A phenylalanine in a loop of the target lies against both of the first two helices of the starting binder. The target is an MmcQ/YjbR family DNA-binding protein from Prevotellaceae, and the binder is a 64-residue miniprotein. All structures and binding outcomes here are computer predictions, not measurements.

Target sequence: MDIEELRAYCLSFSPEVEERFPFRQFKAAQNVLAFYISGHIFCFFDINDLTHVTLKCQKEKIDELIAQYDYIDHPYNGNAKYWIGIDAHRADARLLKKLIKDSFSIIVDKYKKAGRQTK

Starting binder: PHPGLSKETGDEVEARIAELIKAYFVPGFEKESFRLMVEVNAATPENVDAVFAKADAFLARVRQ

Predicted structure:
Amino acid sequence: MDIEELRAYCLSFSPEVEERFPFRQFKAAQNVLAFYISGHIFCFFDINDLTHVTLKCQKEKIDELIAQYDYIDHPYNGNAKYWIGIDAHRADARLLKKLIKDSFSIIVDKYKKAGRQTK
Amino acid sequence: PHPGLSKETGDEVEARIAELIKAYFVPGFEKESFRLMVEVNAATPENVDAVFAKADAFLARVRQ
Repeated sequence: MDIEELRAYCLSFSPEVEERFPFRQFKAAQNVLAFYISGHIFCFFDINDLTHVTLKCQKEKIDELIAQYDYIDHPYNGNAKYWIGIDAHRADARLLKKLIKDSFSIIVDKYKKAGRQTK
Repeated sequence: PHPGLSKETGDEVEARIAELIKAYFVPGFEKESFRLMVEVNAATPENVDAVFAKADAFLARVRQ
């Protein structure tokens, strides 16, 4: 998948998904593009390097995924305990989309209250 | 650039920001790590030692 496809897919989950450059003021990560739901990031990557599209992952699955797929690794940025890096150009597109959706769901389940939020 | 800081000290600022970005993705540390990124990025010759000490103490807590 290329950057336009990644952006379109991330934005497709909800009109509440927000796209930001959260570290733009910091030289080390000024090109990191991030997608938010419920005020928390579920997908981020450097716009100039799609080899480590970084996704939240169930910690129990991380070692298995890294061992099984040579295009999945620990993230460059983020916490290796909760996040994976995936090469968007090498990855199977169906698996990449599933992992992006899984990351979105993990964040929604963790931070969005079970009940409806007021206004 | 980091006005008033040497190149070596500016590189130390950038290294700490990179570590603080990693800490941002540890649950419960998001707000404190971002606040420290802002403080470290704005370090001056007068406060850089104190700001580095503060950031380094935080990073040590995150690693535990």

That phenylalanine is the target's Phe23. Each design below is made from, and compared with, the best design so far.

## Design 1

K22R and F34Y are predicted to improve binding, and both carry forward. In the binder's second helix, Tyr34 keeps the old ring's contacts with target Phe23 and Phe26, and adds hydrogen bonds to target Gln25 and the Pro22 backbone. Binder Arg22, like the lysine before it, only grazes the target, so the new hydroxyl is the likelier contributor.

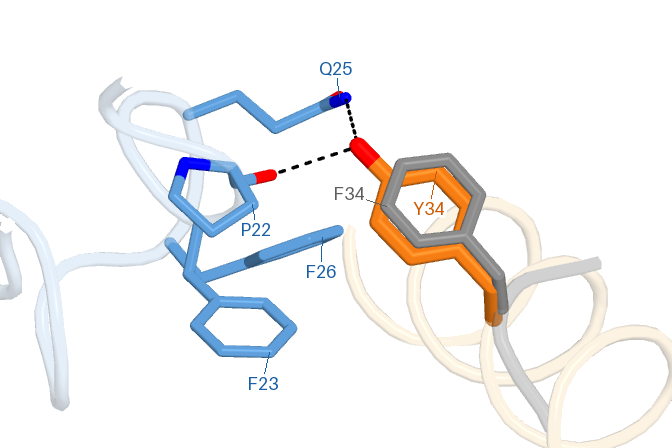
F34Y beside target Pro22, Phe23, Gln25 and Phe26, with the old side chain gray, the new one orange and target residues blue. Only one of the repeated predictions is pictured each time, with dashes for its possible hydrogen bonds; some don't hold up in repeat predictions, and the text doesn't count them.

## Design 2

With F25P and P27D, predicted affinity decreases sharply. Binder Phe25, ending the first helix, nestles among target Phe23, Ile41, Phe44, Gly78 and Trp83; proline reaches only Trp83. In the following binder loop, Asp27 forms salt bridges with target Lys56 and Lys110, which apparently cannot make up for the lost ring.

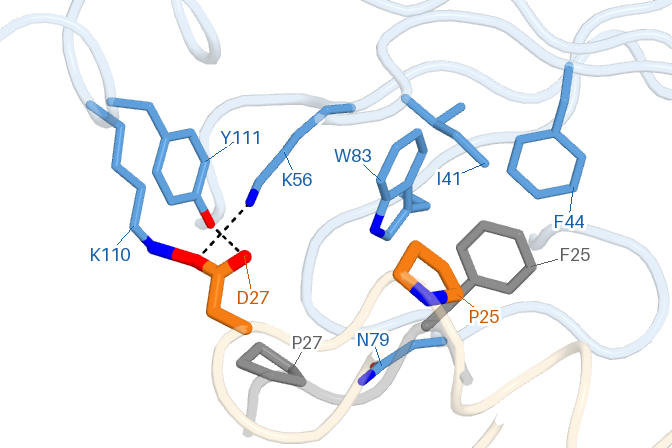
F25P and P27D with target Ile41, Phe44, Lys56, Trp83 and Lys110.

## Design 3

Y24G, P27A and V38Y are predicted to impair binding severely. No reliable bound structure emerges, so the cause is uncertain. Glycine removes the binder ring lying against target Phe23 and may also loosen the first helix.

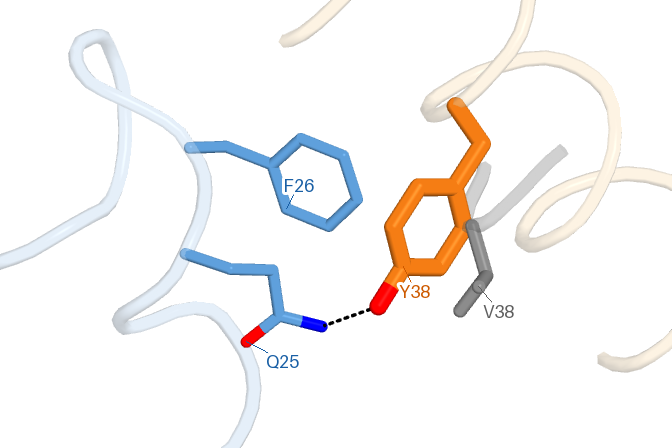
V38Y near target Gln25 and Phe26.

## Design 4

I17F, R22W and Y34H bring a large decrease in predicted affinity. The model cannot place this binder with confidence. Larger rings at binder positions 17 and 22 might crowd the interface, while histidine may fall short of Tyr34's hydrogen-bond partners on the target.

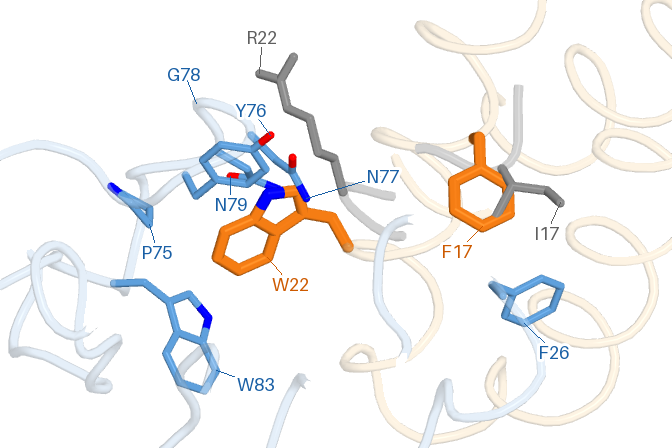
R22W and I17F near target Phe26, Tyr76 and Asn77.

## Design 5

Predicted affinity falls steeply with Y24E, F25Y and V38A. There is no dependable complex to inspect. A charge beside target Phe23, or a hydroxyl in the hydrophobic pocket around binder position 25, could each be costly.

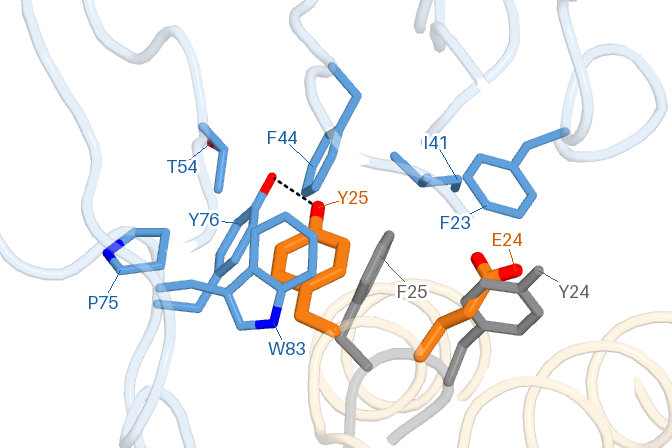
F25Y and Y24E with target Phe23, Ile41, Phe44 and Trp83.

## Design 6

Y24F, P27D and V38F increase predicted affinity, making this the best design so far. Binder Phe24 reaches target Ile41 as well as Phe23, and binder Phe38 rests against target Gln25 and Phe26, which valine only brushed. Binder Asp27 trades proline's contact with target Tyr82 for salt bridges to Lys56 and Lys110, this time with the binder's Phe25 intact.

Elsewhere, binder Glu30 gains a hydrogen bond to target His40, while binder Tyr34 loses touch with target Gln25 and Phe26. Fuller packing and charge pairing both plausibly help, but their shares cannot be separated.

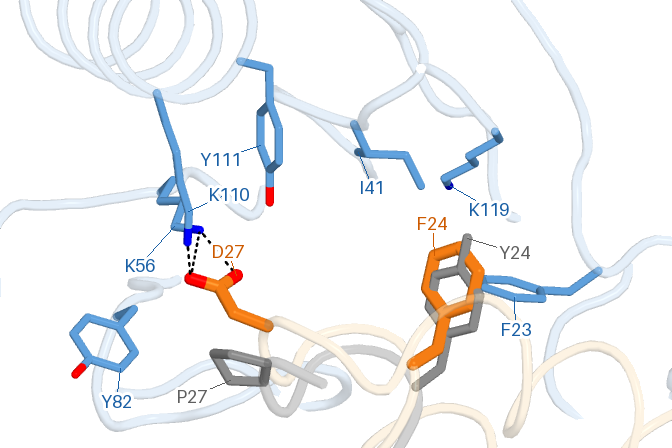
P27D and Y24F with target Phe23, Ile41, Lys56 and Lys110.

## Design 7

E14L and M37A are predicted to weaken binding greatly. Met37, in the binder's second helix, spans target Phe23 and Phe26, whereas alanine touches only Phe26. Binder position 14 gives up just a faint contact, so the shortened methionine is the stronger suspect.

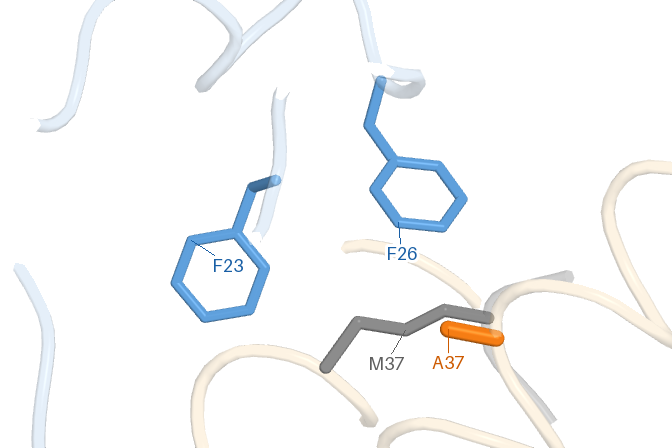
M37A with target Phe23 and Phe26.

## Design 8

For E14M, K31Q and M37V, predicted affinity is again far lower. Binder Val37 still meets both target phenylalanines, but binder Phe25 loses its packing against target Gly78 and Trp83, and binder Tyr34 its backbone hydrogen bond. A short, branched side chain may seat the helices differently, though the other mutations, which remove only light contacts, could contribute.

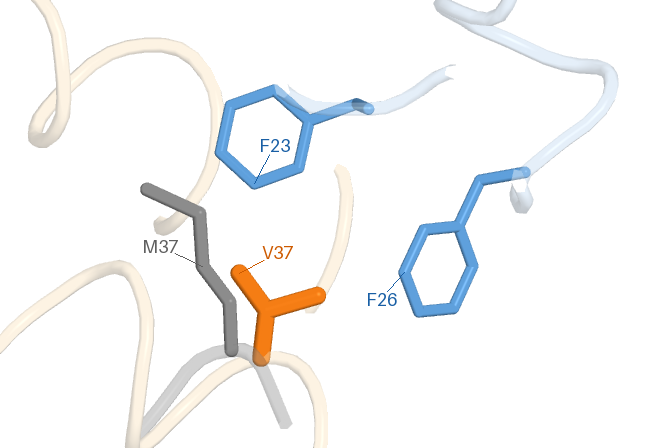
M37V with target Phe23 and Phe26.

## Design 9

F25L and V26A markedly impair predicted binding. Binder Leu25 retains target Phe44 and Gly78 but loses Phe23, Ile41 and Trp83, including the backbone hydrogen bond to Trp83. Binder Ala26 scarcely reaches target Asn79, which valine sat against. Hydrophobicity alone seems insufficient here without the right size and shape.

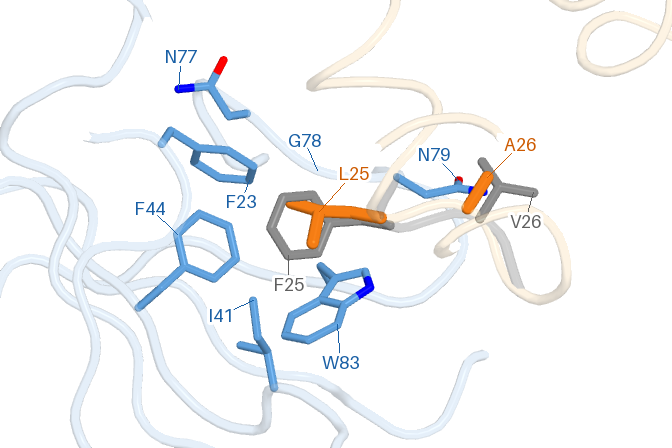
F25L and V26A with target Phe23, Ile41, Phe44, Asn79 and Trp83.

## Design 10

Together, D27S, Y34R, F38Q and N41L cause a large drop in predicted affinity. The binding arrangement is too uncertain to read. Serine cannot form salt bridges with the target lysines, and the binder's second helix loses two rings facing the target's phenylalanine loop.

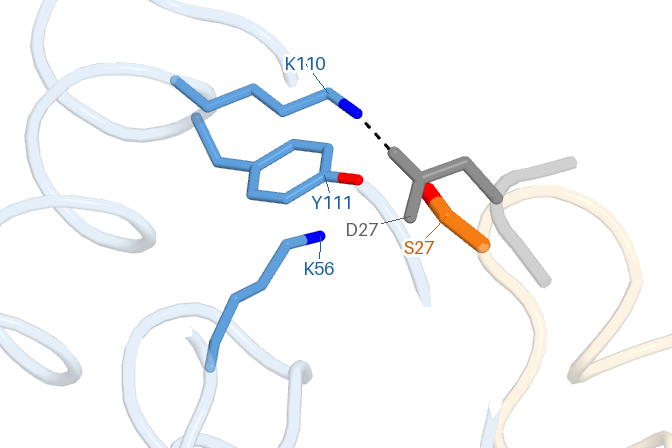
D27S near target Lys56, Lys110 and Tyr111.

## Design 11

F24P and F38L are predicted to impair binding substantially. Binder Pro24 makes no lasting contact where phenylalanine met target Phe23 and Ile41, and it may distort the helix. Binder Leu38 keeps target Phe26 but loses Gln25.

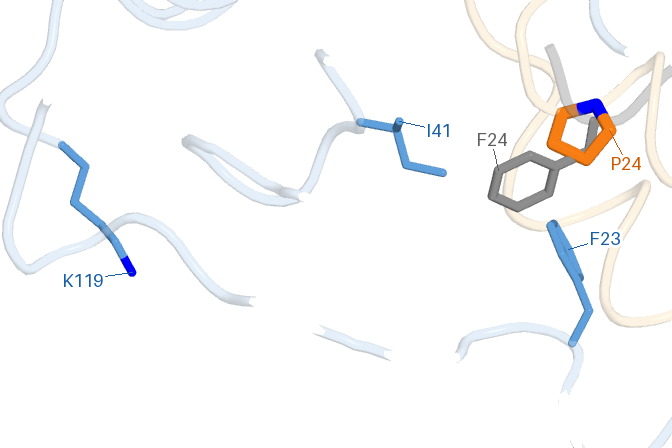
F24P near target Phe23 and Ile41.

## Design 12

After P1Q and I21K, predicted affinity decreases heavily. Yet both make new hydrogen bonds, binder Gln1 to target Lys27 and binder Lys21 to target Asn77. Meanwhile binder Phe25 loses target Ile41, and binder Glu30 loses target His40. Replacing isoleucine with a charged residue against target Phe23 may unsettle the surrounding packing.

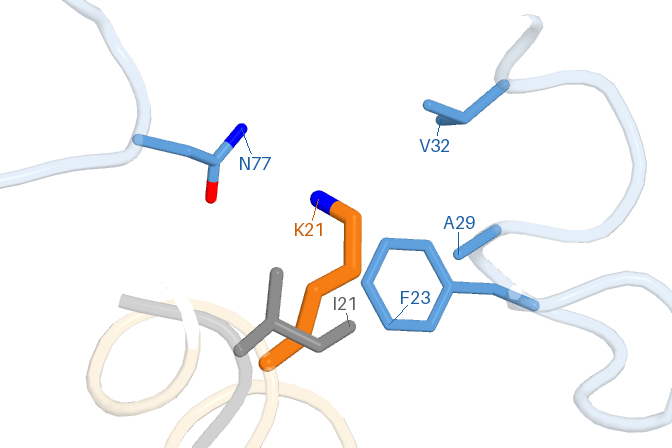
I21K with target Phe23, Ala29 and Asn77.

## Design 13

F24M, K31E and F38V leave predicted binding much weaker. Binder Met24 touches target Phe23 but misses Ile41, and binder Val38 only skims target Gln25 and Phe26. Both losses suggest that the rings fill useful space, although binder position 31 also loses a faint contact with the target's tail.

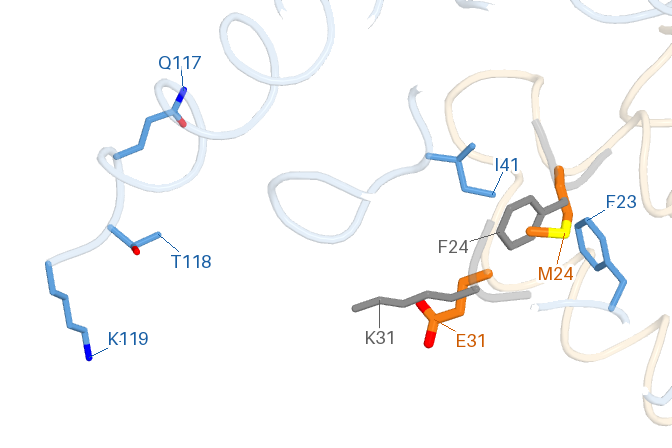
F24M and K31E near target Phe23, Ile41, Thr118 and Lys119.

## Design 14

With E14T and F25K, predicted affinity drops a long way. No trustworthy complex is found. Lysine at binder position 25 would put a charge in the hydrophobic pocket, a plausible cause.

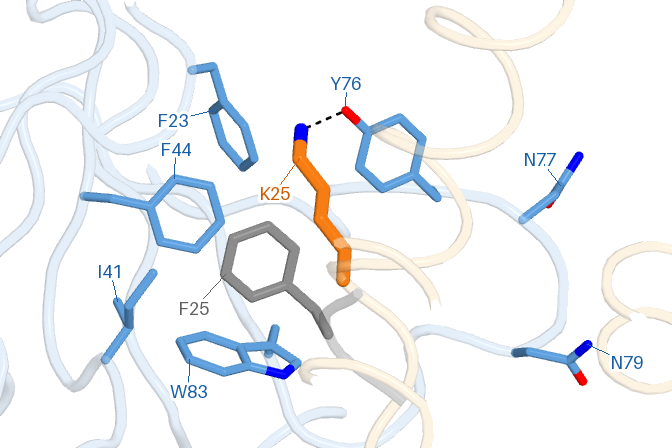
F25K with target Phe23, Ile41, Phe44 and Trp83.

## Design 15

P1N, A18V, V51A and F58V are predicted to improve binding, and all carry forward. Val18, in the binder's first helix, gains a light touch on target Ala28. Binder position 1 and third-helix positions 51 and 58 have no persistent target contact before or after. The contacts do little to explain this gain.

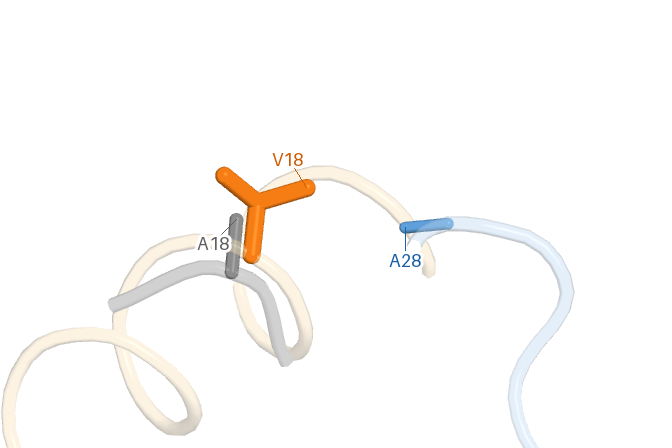
A18V beside target Ala28.

## Design 16

F25H, E30D and F38V greatly decrease predicted affinity. The binder shifts, and its more polar His25 loses the pocket contacts, merely brushing target Asn79. The shorter binder Asp30 misses target His40, and binder Val38 hardly reaches target Gln25 and Phe26. New contacts elsewhere do not appear to compensate.

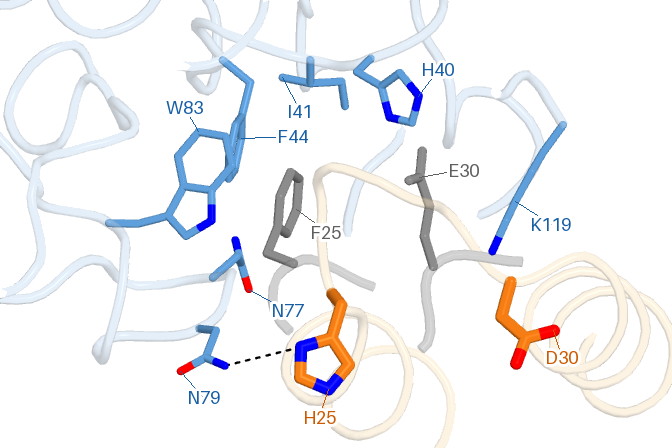
F25H and E30D with target His40, Ile41, Phe44, Asn79 and Trp83.

## The final design

Design 15 is the best overall, with a confidently modelled interface and far higher predicted affinity than the start. It carries P1N, A18V, K22R, Y24F, P27D, F34Y, V38F, V51A and F58V.

Final binder: NHPGLSKETGDEVEARIVELIRAFFVDGFEKESYRLMFEVNAATPENVDAAFAKADAVLARVRQ

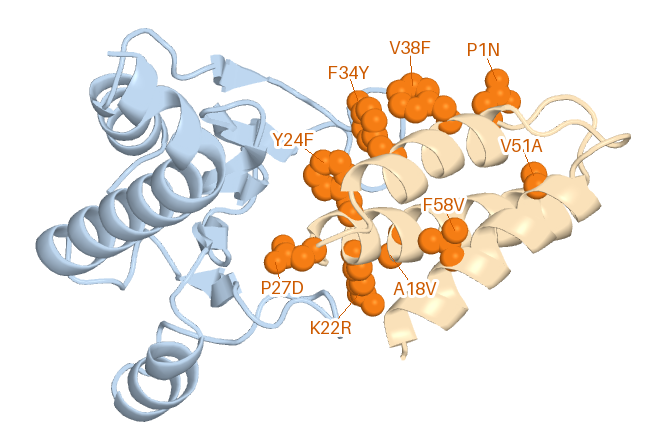
The final complex, with the target pale blue, the binder pale orange and side chains that differ from the start as orange spheres.

## What this target wants

Every design combines mutations, so preferences at single positions are inferences. Most consistently, the predictions favor phenylalanine at binder position 25, among target Phe23, Ile41, Phe44 and Trp83. Designs with proline, tyrosine, leucine, lysine or histidine there all fare far worse.

They also favor hydrophobic cover for the target's two loop phenylalanines. Binder Ile21, Phe24 and Tyr34 meet target Phe23; binder Ile17 and Phe38, joined by the polar Asn41, meet target Phe26; and the binder's long Met37 spans both.

Around this core, the favored design has an acid at binder position 27 for target Lys56 and Lys110, binder Glu30 for target His40, and a hydroxyl on binder Tyr34 for the target's Pro22 backbone. Binder Val26 rests against target Asn79.

The predictions argue against shrinking the core side chains, putting charges at binder positions 21, 24 or 25, and placing proline or glycine near the end of the first helix. New hydrogen bonds and salt bridges do not appear to repay lost hydrophobic packing.